The target is a bacterial tRNA-specific adenosine deaminase.

Target sequence: MATPKDYGFMQRALELAEIAAERGEVPVGAVVVQNGEIIGEGSNRPIGNCDPSAHAEIVALRRAADHAGNYRLPDATLYVTIEPCTMCFGAMIHARISRLVYGATEPRAGVVESQLQLGQAGFFNHRIAVEGGVMAEEGGDLVRDFFQRKR

Starting minibinder: NKGIKMVNKMQDIAKAIAMIKIKKIHEMYKNGIITRKEMRDKNRELIAKYIELDDELEAMKEALQ

This is the structural model for those sequences.
Amino acid sequence: MATPKDYGFMQRALELAEIAAERGEVPVGAVVVQNGEIIGEGSNRPIGNCDPSAHAEIVALRRAADHAGNYRLPDATLYVTIEPCTMCFGAMIHARISRLVYGATEPRAGVVESQLQLGQAGFFNHRIAVEGGVMAEEGGDLVRDFFQRKR
Amino acid sequence: NKGIKMVNKMQDIAKAIAMIKIKKIHEMYKNGIITRKEMRDKNRELIAKYIELDDELEAMKEALQ
């Protein structure tokens, strides 16, 4: 069950998503939290970085790992405004995070509840607790508004 | 320990109250009554007060061990 602290961290991720939108990027934001503190923040940036892997989750994980001095982030929670894709979920497994909290579903590319259910997969050597729907309407609104402006 | 159980109940109540208020603020945003910025500001204040209370209750439990 999501807690008030989860909403606070998701609210920060939503602010980072707005920053992505201001830069012409699809508005996705992410934060990594360990011991109650944000240790990495990310905005979606594949266009600006010329990097197909520069999703908000990947940027946040890289910054968190650098901050911690370790690519493994035990007991960390990743918050992301939109359901993660295969690449980002795999990165979370490699980072050994304990919990994933996401907002809106991503029907085309989401792999937690939409296209696949990777949080329940038995073949990973690590398990991530997953929870969606936290500030989902706000996250979905940002993405819909972004694409409406471009169309 | 009865003291620890009482503080756990207080933490549960504080969490429930905070979540009710967050839900009400979310409904105001969803229904167009407040802007996203206004919702953000209201949530920030509410969550900060909840965190302060929860930290005090957690310290109480540690003192009761």

All structures and binding changes described here are computational predictions, not experimental observations.

The first candidate, K15->H in the binder's first helix, ranked worse than the starting design. Histidine lay against the target's P4 just as lysine had, so the contacts did not explain the difference. The starting design remained the parent sequence.

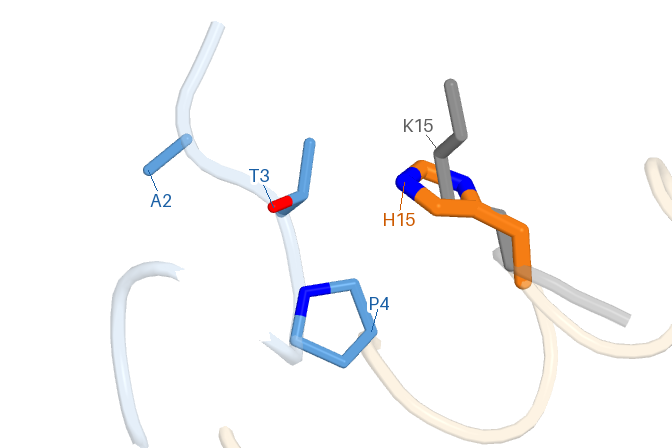
K15->H near the target's A2, T3 and P4, with the old side chain gray, the new one orange and target residues blue. Here and below, any dashes link polar atoms that lie close in one sampled model; a bond that most other predictions lack is treated as absent in the text.

Combining A18->R, R44->K and I47->L produced a large predicted loss, and the binder could no longer be placed reliably. In the parent sequence, A18 had touched the target's P4, while on the second helix R44 had paired with its E15 and I47 had rested against its Y7 and G8. Crowding by arginine or a poor fit for leucine was plausible, but neither was tested alone.

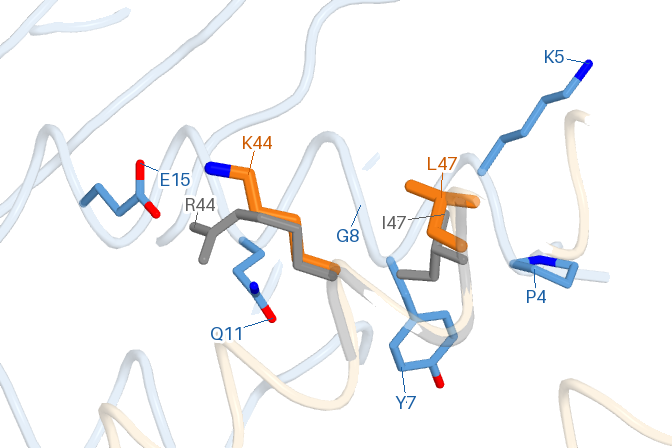
I47->L and R44->K laid onto the parent's pose, near the target's P4, Y7, G8 and E15.

The set I22->V, H26->N and I47->F also ranked far worse, with no dependable binding geometry. I22 and I47 had flanked the target's Y7, and H26 had hydrogen bonded to its E138. Shrinking one hydrophobic side chain and enlarging another may have spoiled that fit.

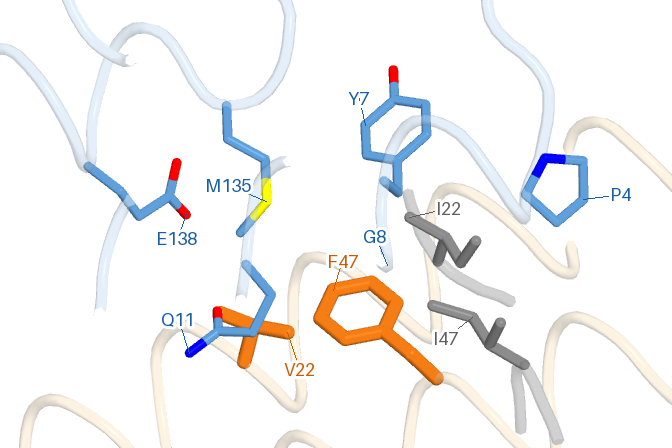
I47->F and I22->V near the target's P4, Y7, G8 and E138.

Together, A18->Y, M19->I and I51->E were predicted to be harmful. All kept their target neighbors: P4 for position 18, T3, P4 and Y7 for position 19, and K5 for position 51. Farther away, though, the binder's Y29, R36 and M39 lost contact with D141, L142 and E138, respectively, suggesting a subtle change in seating.

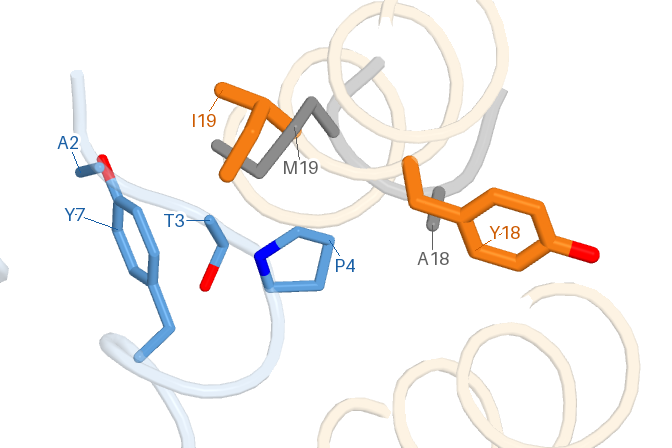
M19->I and A18->Y near the target's T3, P4 and Y7.

R36->Y, early in the second helix, gave a predicted loss. Arginine had leaned on the target's L142, whereas tyrosine lay against E18 and E138 and hydrogen bonded to E18. Elsewhere, the binder's K30 loosened against the target's E137, and its N43 lost a hydrogen bond to Q11.

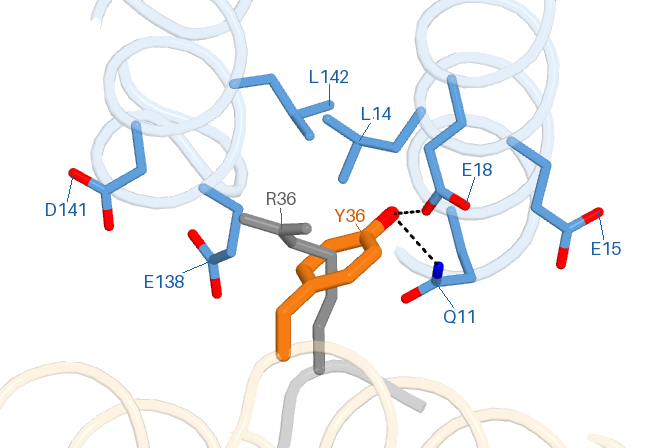
R36->Y among the target's E18, E138 and L142.

Making M39->K, R40->Q and R44->S at once was predicted to be harmless, but was not kept. K39 traded methionine's contact with the target's M135 for a salt bridge to E138. Q40 and S44 gave up salt bridges to its E18 and E15, though both hydrogen bonded to Q11, and the binder's Y29 lost its bond to D141. Gains and losses may have canceled.

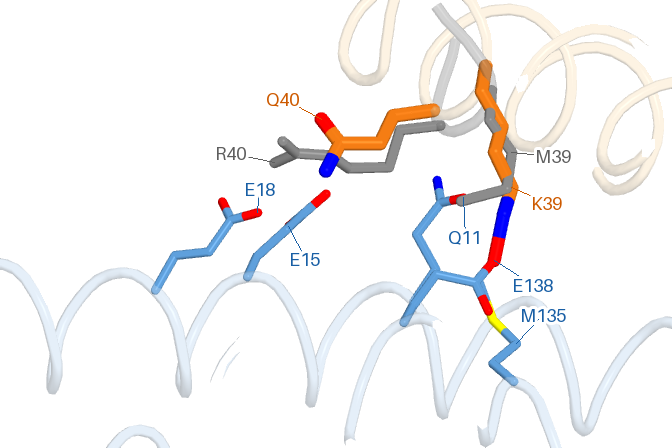
R40->Q and M39->K near the target's Q11, E15, E18, M135 and E138.

With R36->H, the design ranked worse. Histidine touched the target's E138 instead of L142. Like tyrosine, it put a ring where a flexible chain had been, which may have suited this spot poorly.

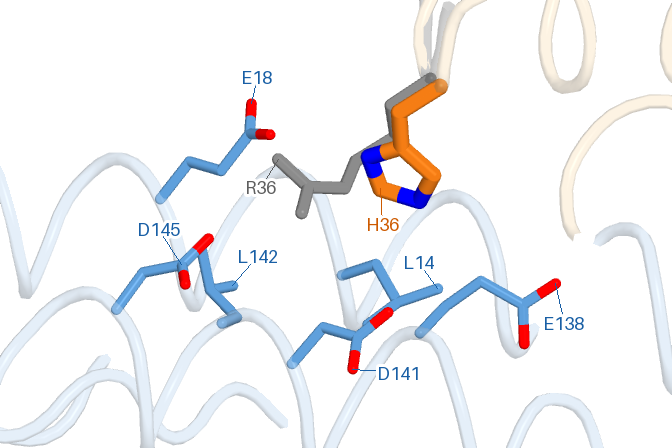
R36->H near the target's E18, E138 and L142.

H26->R, in the first helix, brought a predicted gain and became the parent sequence. Histidine had hydrogen bonded to the target's E138, whereas the longer, positively charged arginine formed salt bridges with both E137 and E138, a natural match for this acidic patch.

The whole binder also shifted. Its K30 paired with the target's D141 and its I47 reached Q11 and M135, while K15 and A18 left P4 and M19 left T3. The gain may therefore have reflected the new seating as well as the charge pairing.

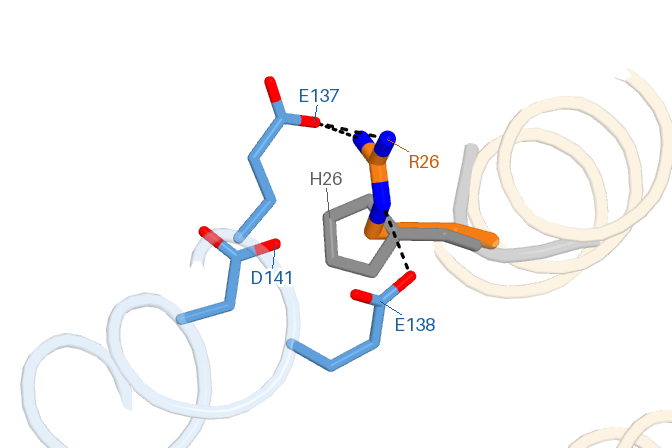
H26->R by the target's E137, E138 and D141, with the old binder laid onto the new pose.

R44->Y left the ranking about level and was not adopted. A salt bridge to the target's E15 became a hydrogen bond, and the ring rested against Q11. Positive charge seemed optional here.

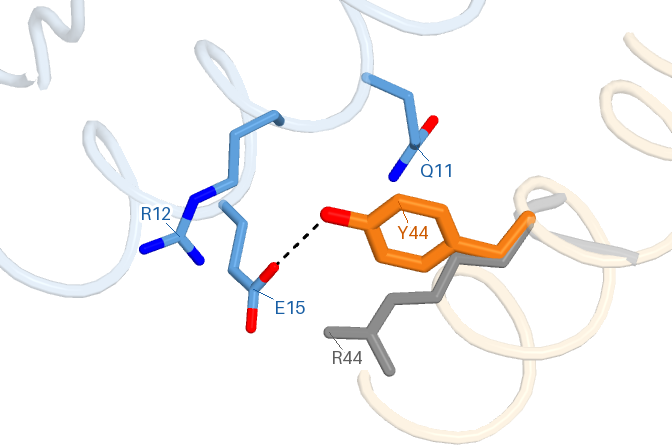
R44->Y near the target's Q11, R12 and E15.

K15->F was predicted to be helpful and was carried forward. In the shifted pose, lysine had lain against the target's Y7, and phenylalanine did the same. An uncharged ring may have been a better neighbor for tyrosine, although the contacts alone did not show why.

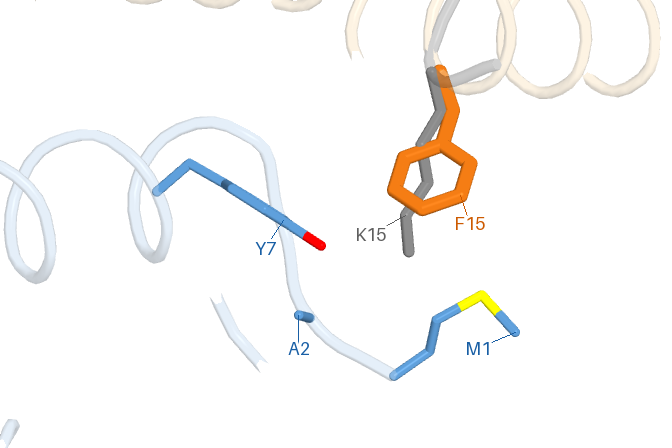
K15->F near the target's M1, A2 and Y7.

A large predicted loss followed I47->E, and the complex had no reliable pose. Isoleucine had nestled among the target's Y7, Q11 and M135. Burying a carboxylate there, with no positive partner, was probably costly.

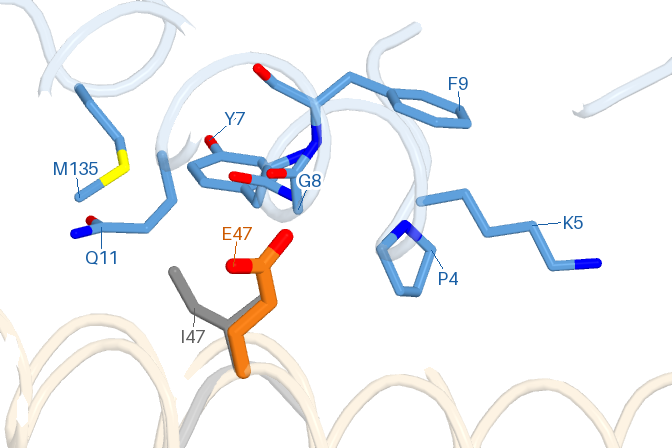
I47->E laid onto the parent's pose, near the target's Y7, G8, Q11 and M135.

N43->V, a turn earlier on the same helix, ranked far worse. Asparagine had only grazed the target's Q11, M135 and E138, and valine settled against Q11. The binder's R26 also switched its salt bridge from E138 to D141. These modest differences did not readily explain so large a drop, though a branched, nonpolar side chain may have fitted poorly.

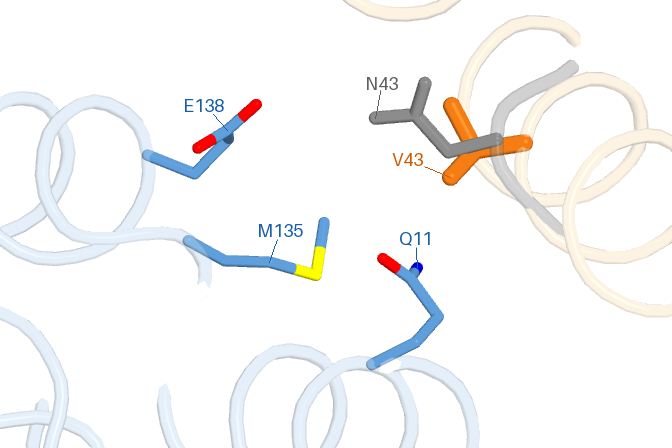
N43->V near the target's Q11, M135 and E138.

M19->Q was predicted to be very harmful. Methionine's nonpolar contact with the target's Y7 gave way to a hydrogen bond, and the binder's I22 moved against that ring. Its R26 left E138 for E137 and D141. In this setting, the polar bond may not have repaid the lost packing.

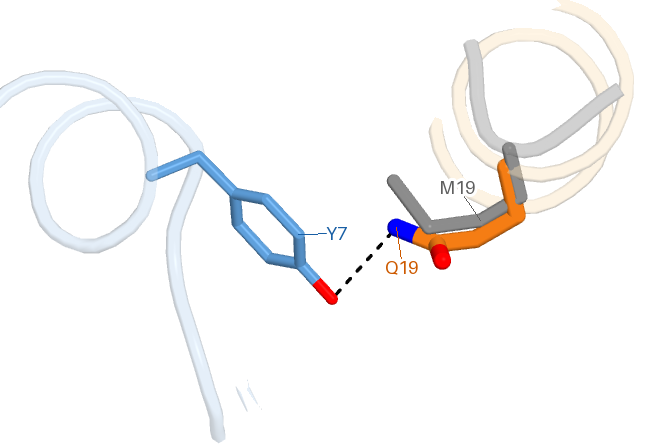
M19->Q beside the target's Y7.

The combination I22->L, R40->K and Y50->F ranked about the same, so the parent sequence stayed. Position 22 moved from the target's M135 to Y7, K40 preserved the salt bridge to E18, and F50 touched Y7 as well as P4. The binder's R26 again left E138, so that departure alone was unlikely to explain the preceding drops.

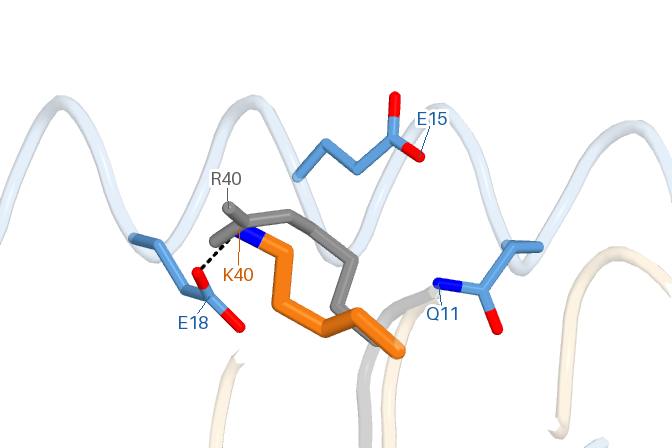
R40->K near the target's Q11, E15 and E18.

The next candidate joined M19->Q, K30->R and Y50->W, ranked better, and became the parent sequence. Q19 now lay against the target's Y7 as well as hydrogen bonding to it. The large W50 ring extended from P4 to Y7, and the binder's I22 joined them. R30 kept lysine's salt bridge to the target's D141 and added E137, despite approaching the like-charged R144.

Since M19->Q alone had been a large predicted loss, its companions apparently offset it or altered its surroundings. Their individual shares were unresolved.

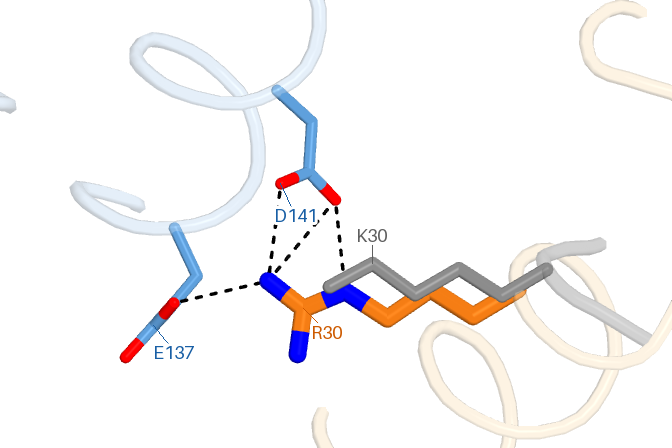
K30->R near the target's E137 and D141.

R36->Q made no appreciable predicted difference and was left out. Glutamine still touched the target's E18 but gave up L142 and a salt bridge to D145, while the binder's R40 moved from E15 toward Q11 and L14. In this pose, at least, a flexible neutral side chain seemed sufficient.

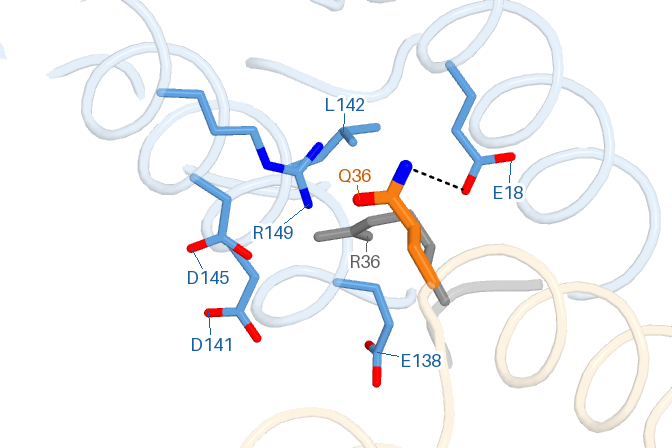
R36->Q near the target's E18, L142 and D145.

F15->H, N43->D and W50->F together ranked far worse, leaving the binder's placement uncertain. F15 and W50 had both contacted the target's Y7, along with M1 and P4, respectively. Reduced ring contact could have mattered, as could a new negative charge near the target's E138.

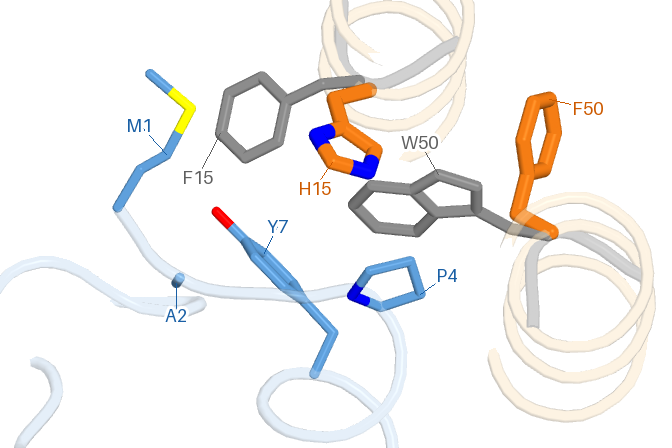
F15->H and W50->F laid onto the parent's pose, near the target's M1, P4 and Y7.

F15->N was predicted to be harmless and was not retained. Asparagine only brushed the target's P4, abandoning phenylalanine's contacts with M1 and Y7. The ring was thus apparently dispensable by this stage, which cautioned against crediting its earlier gain to aromatic packing alone.

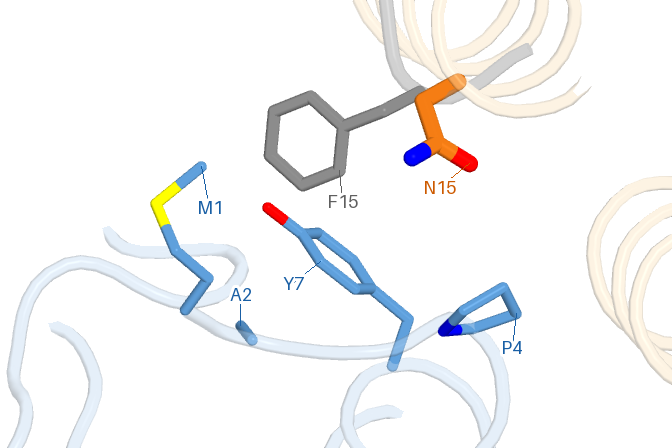
F15->N near the target's M1, P4 and Y7.

The best design overall carried K15->F, M19->Q, H26->R, K30->R and Y50->W. It ranked far better than the start, and its modelled interface was confident.

Final sequence: NKGIKMVNKMQDIAFAIAQIKIKKIREMYRNGIITRKEMRDKNRELIAKWIELDDELEAMKEALQ

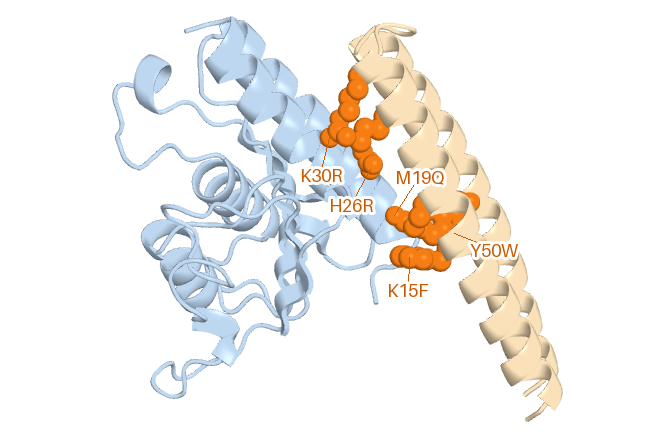
The final complex, with the target pale blue, the binder pale orange and side chains that differ from the start as orange spheres.

For this target, the predictions favored close packing around its P4, Y7 and M135, with a hydrophobic isoleucine at binder position 47, supported by I22 and W50. Glutamine at 19 was favored only alongside R30 and W50. Position 15 accepted phenylalanine or asparagine, though histidine appeared only in candidates that ranked worse.

They also favored long, positive side chains facing the target's E137, E138 and D141: arginine at binder position 26 and, less certainly, at 30. The salt bridges from binder positions 36, 40 and 44 to the target's D145, E18 and E15 appeared more negotiable. The predictions argued against a negative charge at 47, replacing the binder's N43 with valine, introducing Q19 by itself and, at least in the original pose, tyrosine or histidine at 36.